# Substitutions in an antibody Fv directed at a BLUF domain-containing protein

The binder covered a largely helical surface of a BLUF domain-containing protein from Sphingobacteriaceae. This surface was rich in glutamates, interspersed with hydrophobic residues and lysines, and bordered by loops.

Target sequence: MNAHSRPFFALIFVSSVTEILSKEEVSVIVEAERKQSNSNGLSGMAIVLGGNVLRYVEGNEENVIAEFKQASRNYNITNIIKLFDGSIAHRYFENYLFMSNVHPSLSDFKSPEMKEYLEECLSIDSMPMRIIKDFIKNNT

Starting antibody Fv: VH: EVQLQQSGPELVKPGASVKVSCKASGYTFDDLTIYWVKQNHGESLEWIAYIADLFDSSFYNQKFQGKATVTLDKSSSTAFMHLNSLTSEDSAVYYCARGYNGLAFWGQGTLVTVSA VL: QAVVTQESALTTSPGETVTLTCRSSTGAVTFRNFANWVQEKPDHLFSGLIGVATIRLPGVPARFSGSLTGDKAVLTITGAQTEDEAIYFCALRLKSHWVFGGGTKLTVL

All structures, and every gain, loss or retention of binding, were computed rather than measured. Binder residues are labelled heavy or light, and all others belong to the target. Numbering is sequential along each chain and follows no antibody scheme. Each variant was built on and compared with the baseline, the best design up to that point.

## 1. Heavy Y50H

Given heavy Y50H, the variant was expected to surpass the starting design in binding the target. In CDR-H2, the tyrosine had rested against target E116 and E119 and hydrogen-bonded to E119. Histidine stayed against E116 but bonded to E120. A compact polar ring may have suited this acidic cluster better, even though heavy F55, F59 and N101 each gave up some contact. The substitution entered the baseline.

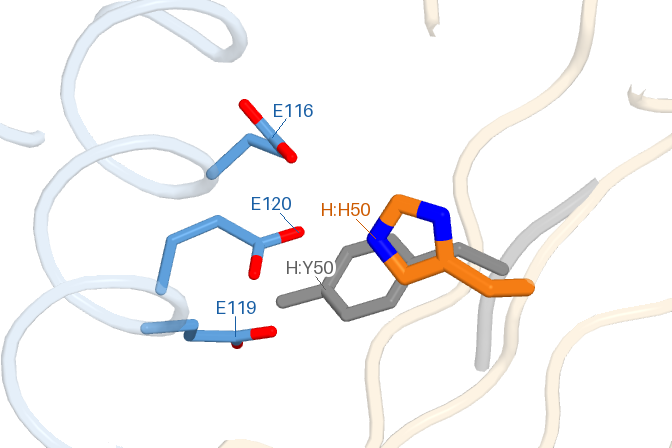
Heavy Y50H is shown with the old side chain in gray, the new one in orange and target E116, E119 and E120 in blue. The close-ups each come from a single predicted structure, whose polar contacts are dashed; the discussion ignores those that don't recur across predictions.

## 2. Heavy D31Y and F59I

Heavy D31Y and F59I rendered the binder less potent in predicted binding. In CDR-H1, heavy Y31 replaced salt bridges to target K133 and K137 with packing against those lysines. In CDR-H2, heavy I59 touched target E116 but, unlike phenylalanine, did not reach E119. Either change could have contributed, and the pair was discarded.

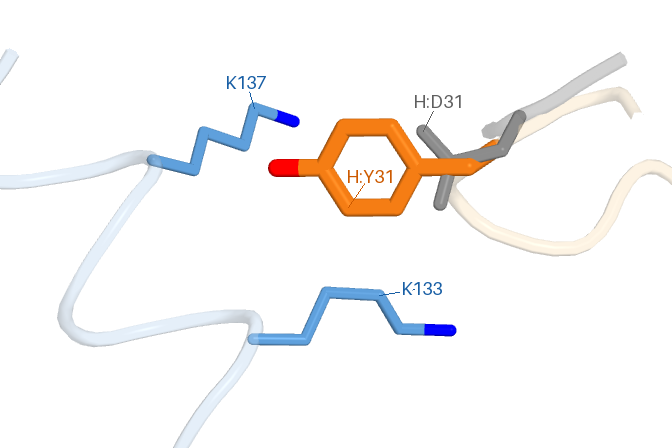
Heavy D31Y is shown beside target K133 and K137.

## 3. Heavy F59I

The heavy F59I form was predicted to grip the target far less tightly than the baseline. Isoleucine again kept contact with target E116 and lost E119. A flat aromatic ring probably spanned the carbon chains of these glutamates better than a shorter, branched side chain could. The contacts did not explain why the penalty was larger without heavy D31Y.

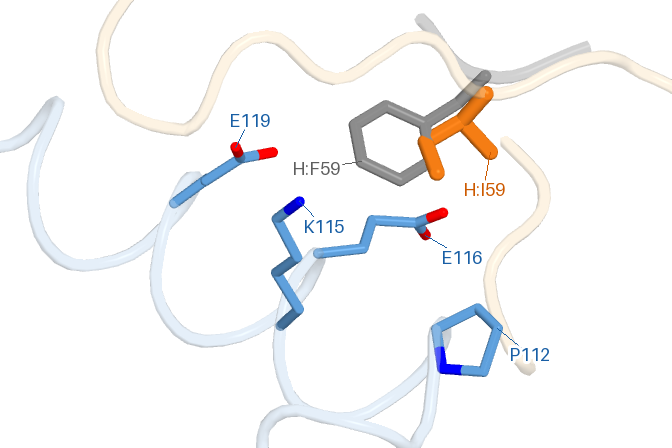
Heavy F59I is shown with target P112, K115, E116 and E119.

## 4. Heavy D31Y

Given heavy D31Y alone, the variant was expected to roughly equal the baseline in binding. The salt bridges to target K133 and K137 gave way to packing against S123 and K133 and a hydrogen bond to the E119 backbone. The new contacts apparently compensated for the lost charge pairing. The baseline kept its aspartate.

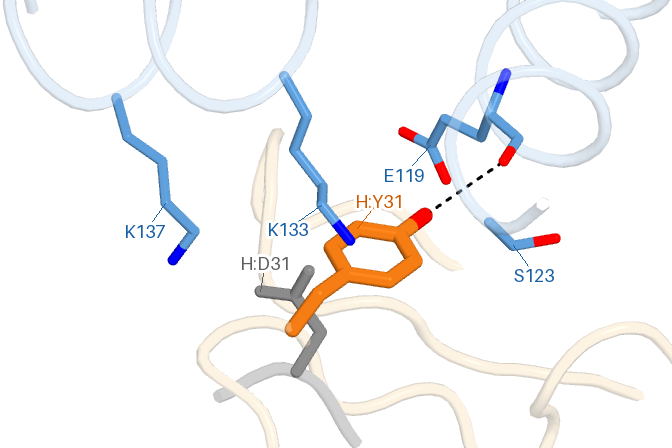
Heavy D31Y is shown with target E119, S123, K133 and K137.

## 5. Heavy S57Q and N101R

Heavy S57Q and N101R made the modelled binding much weaker. Heavy S57 in CDR-H2 had hydrogen-bonded to target E119, and heavy N101 in CDR-H3 to the backbone of D125. The variant could not be placed reliably on the target, so its contacts were unknown. Longer side chains may have failed to fit where short polar ones had bonded at close range.

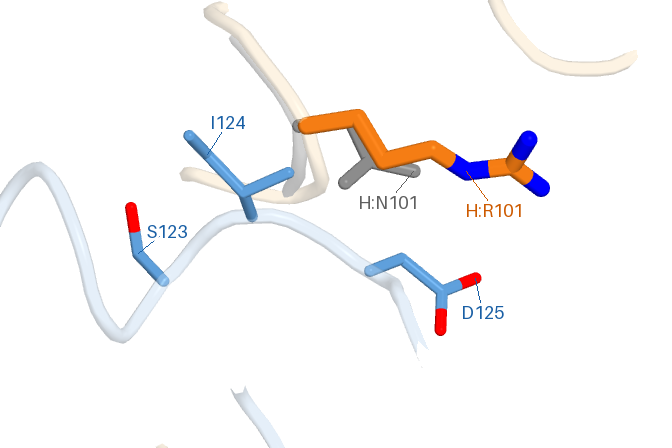
Heavy N101R is shown near target S123, I124 and D125.

## 6. Light F31V and F34M

The form carrying light F31V and F34M was computed to hold the target far less tightly. In CDR-L1, light V31 kept contact with target H90 but lost Y92, while light M34 kept Y117, E120 and C121 but lost I124. The salt bridge from heavy D30 to target K137 also disappeared. Removing both rings plausibly thinned the packing on this side of the site, although their effects were not separated.

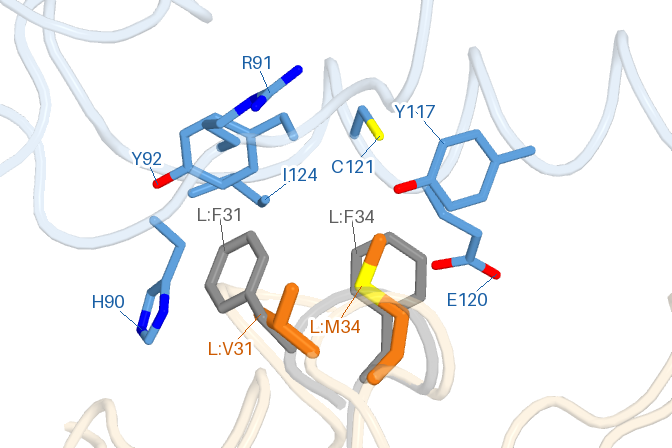
Light F31V and F34M are shown with target H90, Y92, Y117, E120, C121 and I124.

## 7. Heavy S57K and Y100H

Given heavy S57K and Y100H, the variant was expected to fall well short of the baseline. Heavy K57 lost the serine's hydrogen bond to target E119 and brought a positive charge close to K115. In CDR-H3, heavy H100 still lay against target D125 but lacked the tyrosine's hydrogen bond. Repulsion and lost bonds probably combined, a reminder that an acidic surface can still present a lysine locally.

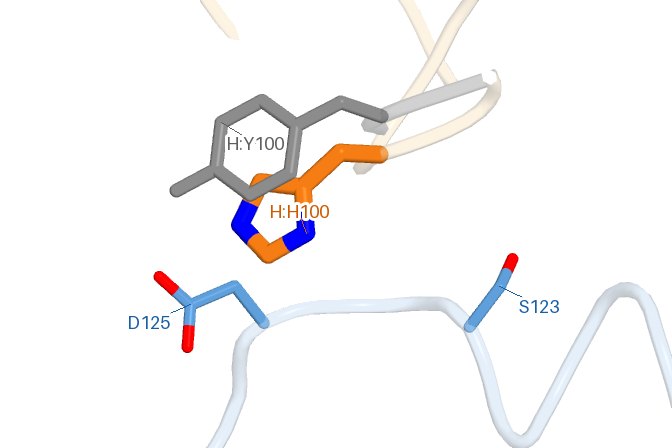
Heavy Y100H is shown beside target S123 and D125.

## 8. Heavy Y100E and N101D

Heavy Y100E and N101D left the binder with much lower predicted potency. The original residues had hydrogen-bonded to target D125, and no dependable bound arrangement emerged for the variant. Placing adjacent carboxylates opposite an aspartate was a likely cause, though there were no contacts to confirm it.

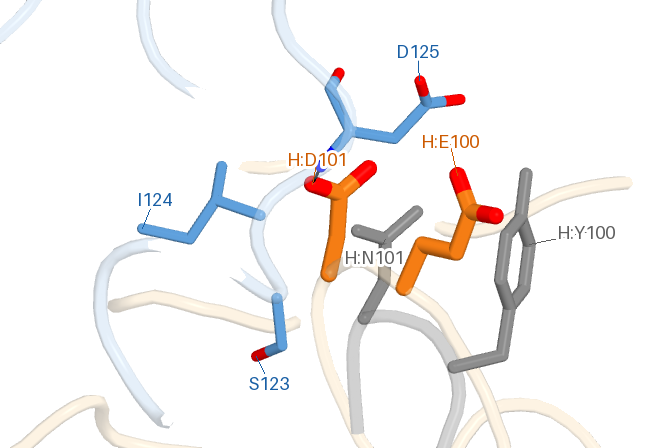
Heavy Y100E and N101D are shown with target S123, I124 and D125.

## 9. Heavy L54F and F59G

The form with heavy L54F and F59G was predicted to grip the target much more loosely. In CDR-H2, heavy L54 had nestled against target L122, K133 and K137, and heavy F59 against E116 and E119. The variant's position on the target was too uncertain to assign contacts. Loss of the heavy F59 ring had already been costly in variant 3, so the bulkier heavy F54 could not be judged on its own.

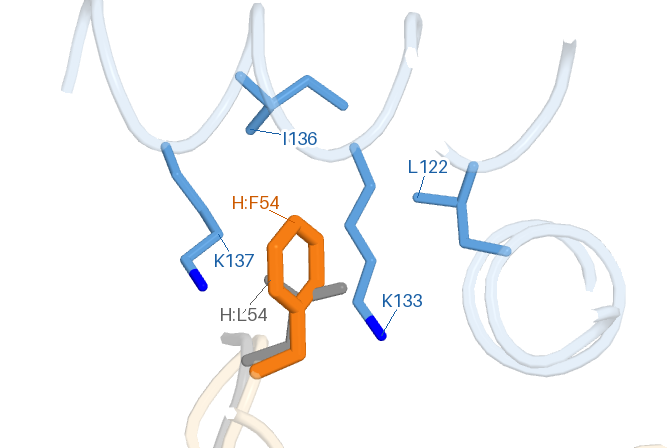
Heavy L54F is shown among target L122, K133, I136 and K137.

## 10. Heavy Y100E and light K95N

Given heavy Y100E and light K95N, the variant was expected to bind less well than the baseline. Heavy E100 remained against target D125, but a like charge replaced the hydrogen bond. In CDR-L3, light K95 had only grazed target E113, and asparagine made no lasting contact. Repulsion at D125 was the more plausible explanation, in keeping with variant 8.

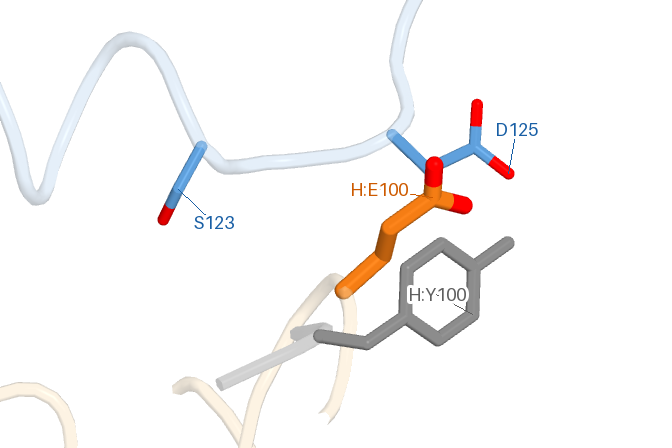
Heavy Y100E is shown next to target S123 and D125.

## 11. Heavy F55D and light I55L

Heavy F55D and light I55L lowered the binder's computed potency. Heavy F55 in CDR-H2 had packed against target K115, L118, E119 and I136. Aspartate formed a salt bridge with K115 but sat near the negative E119, which lost its hydrogen bond to heavy S57. In CDR-L2, light L55 lost only a marginal contact with target I124. New salt bridges, including those from heavy D53 to target K133 and K137, apparently could not replace the hydrophobic packing.

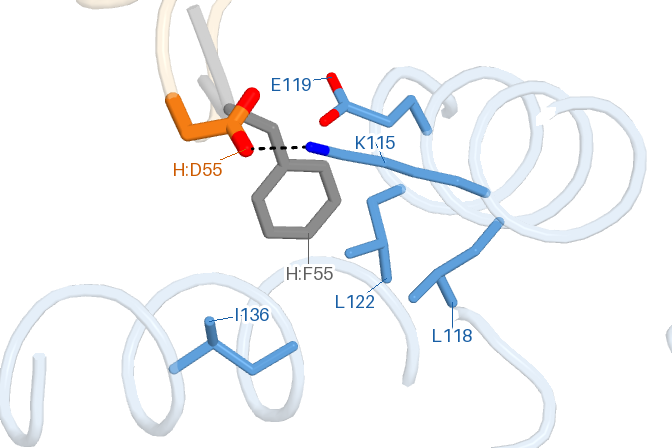
Heavy F55D is shown with target K115, L118, E119, L122 and I136.

## 12. Light F31P

The light F31P form was modelled as gripping the target less tightly. Proline retained contact with target H90 but not Y92, and light F34 lost contact with I124. Reduced coverage of the target loop, or proline's constraint on the CDR-L1 backbone, may have been responsible. The baseline still carried only heavy Y50H.

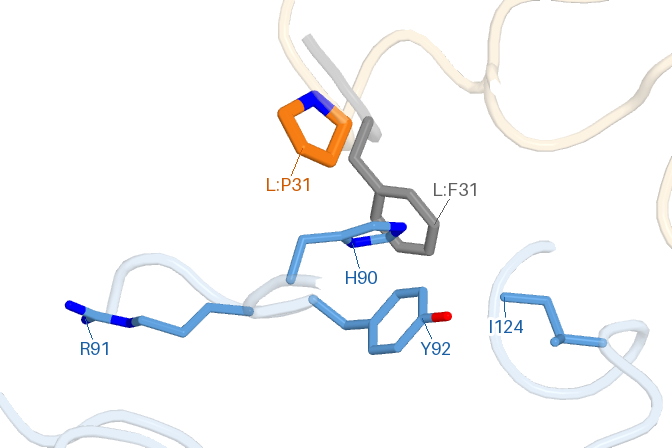
Light F31P is shown with target H90, R91, Y92 and I124.

## 13. Light R32K and F34N

Given light R32K and F34N, the variant was expected to fall far below the baseline in binding. Light R32 had formed a salt bridge with target E94 and leaned on Y117, while light F34 had covered Y117, E120, C121 and I124. No trustworthy complex was obtained. Lysine preserved the charge, but losing both the flat guanidinium group and the aromatic ring may have undone the packing around target Y117.

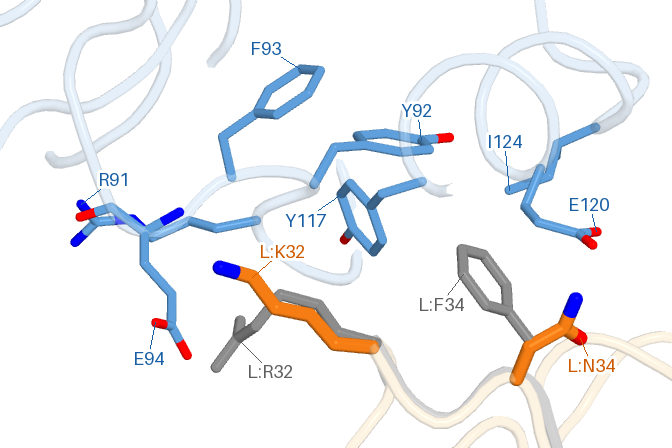
Light R32K and F34N are laid onto the earlier design's pose, near target Y92, E94, Y117, E120 and I124.

## 14. Heavy F59Y and light F31V

Heavy F59Y and light F31V rendered the binder more potent in predicted binding. Heavy Y59 preserved the ring's packing against target E116 and E119 and added a hydrogen bond to E119. Light V31 kept contact with both H90 and Y92 this time, and light T54 gained a hydrogen bond to H90. The added hydroxyl offered a reasonable explanation, but neither substitution was tested alone. The result also suggested that light F34M, by itself or in combination, had mattered in variant 6. Heavy F59Y and light F31V joined the baseline.

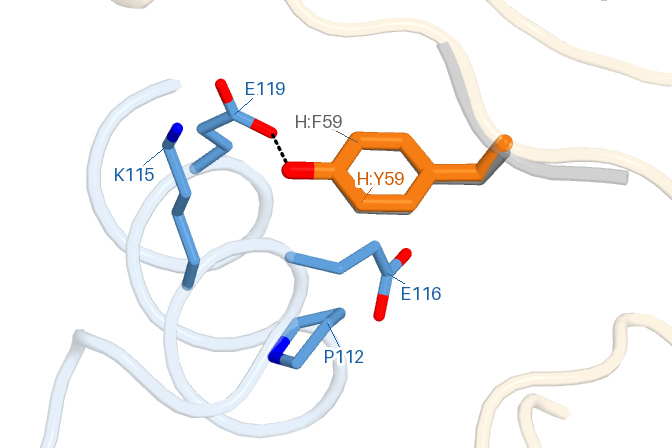
Heavy F59Y is shown with target P112, K115, E116 and E119.

## 15. Heavy L54V and S57V

The form bearing heavy L54V and S57V was predicted to hold the target less tightly than the new baseline. Heavy V54 kept target L122 and K133, lost K137, and gained I136 and E119, bonding to the latter through its own backbone. Heavy V57 made no persistent contact, and heavy F55 lost target I136. Despite the new contacts, removing the serine's hydrogen bond to E119 may have been costly, as may the repacking.

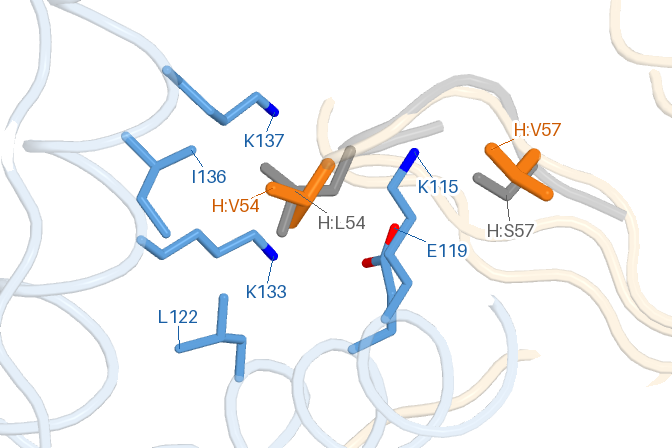
Heavy L54V and S57V are shown with target K115, E119, L122, K133, I136 and K137.

## 16. Heavy D31Y and T33I

Given heavy D31Y and T33I, the variant was expected to bind better than the baseline. Heavy Y31 traded a salt bridge with target K133 for packing against L122, S123 and K133 and a hydrogen bond to the E119 backbone. Heavy T33 had made no stable contact, and isoleucine only brushed E119, E120 and S123. Nearby, heavy Y35 and A52 gained packing against target E120 and E119, respectively. Because heavy D31Y had been neutral on an earlier baseline, the gain may have depended on the isoleucine or on the changed background. Both substitutions were carried forward.

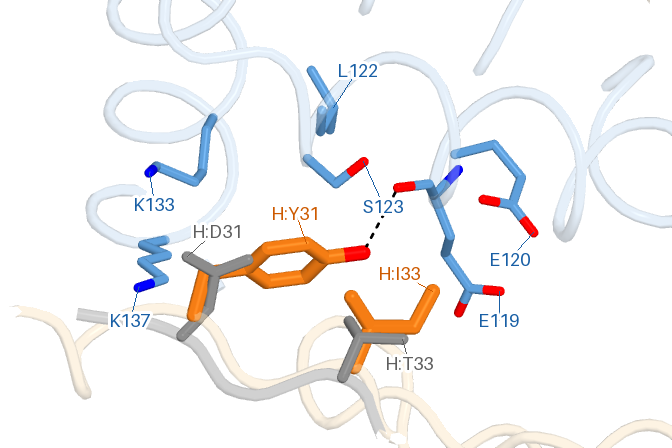
Heavy D31Y and T33I are shown with target E119, E120, L122, S123, K133 and K137.

## 17. Heavy Y100H and light R32Y

Heavy Y100H and light R32Y reduced the binder's predicted potency. Heavy H100 kept both the packing and the hydrogen bond with target D125. Light Y32 added contact with target R91 and F93, including a hydrogen bond to the F93 backbone, but lost the salt bridge to E94. Heavy F55 and Y59 also shed some contacts. Broader packing may not have repaid the lost charge pair, although a cost from histidine could not be excluded. Neither substitution was kept.

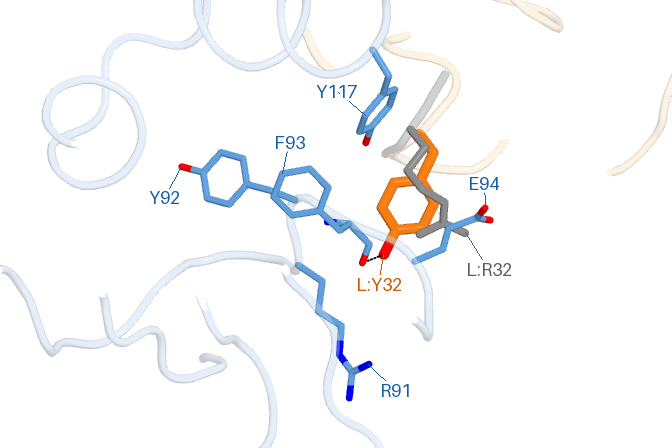
Light R32Y is shown with target R91, Y92, F93, E94 and Y117.

## The resulting design and the target's preferences

The best design was variant 16: VH: EVQLQQSGPELVKPGASVKVSCKASGYTFDYLIIYWVKQNHGESLEWIAHIADLFDSSYYNQKFQGKATVTLDKSSSTAFMHLNSLTSEDSAVYYCARGYNGLAFWGQGTLVTVSA VL: QAVVTQESALTTSPGETVTLTCRSSTGAVTVRNFANWVQEKPDHLFSGLIGVATIRLPGVPARFSGSLTGDKAVLTITGAQTEDEAIYFCALRLKSHWVFGGGTKLTVL

It carried heavy D31Y, T33I, Y50H and F59Y together with light F31V. It was predicted to bind far better than the starting Fv, and its interface was modelled with confidence.

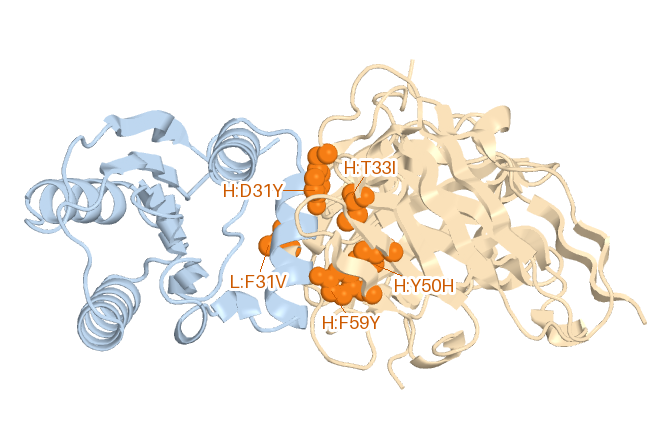
The whole final complex is shown with the target in pale blue, the binder in pale orange and the side chains that differ from the start as orange spheres.

The predictions favored meeting target E116, E119 and E120 with hydrogen-bond donors, especially rings that could also pack. Heavy Y35, H50 and Y59 and light W98 filled this role, supported by the small heavy S57 and the positive light R93. Hydrophobic heavy L54 and F55 covered the patch around target L118 and I136, while neutral, polar heavy Y100 and N101 held D125. Around target E94 and Y117, the favored designs kept arginine at light 32 and an aromatic ring at light 34. There was more latitude at heavy 31, where tyrosine was favored alongside isoleucine at heavy 33, and at light 31, which accepted valine alongside heavy Y59.

The predictions disfavored removing the ring at heavy 59 and placing proline at light 31. On the less certain evidence of paired substitutions, they also disfavored acidic residues at heavy 55, 100 and 101, longer or nonpolar side chains at heavy 57, and giving up the light R32 salt bridge or the light F34 ring.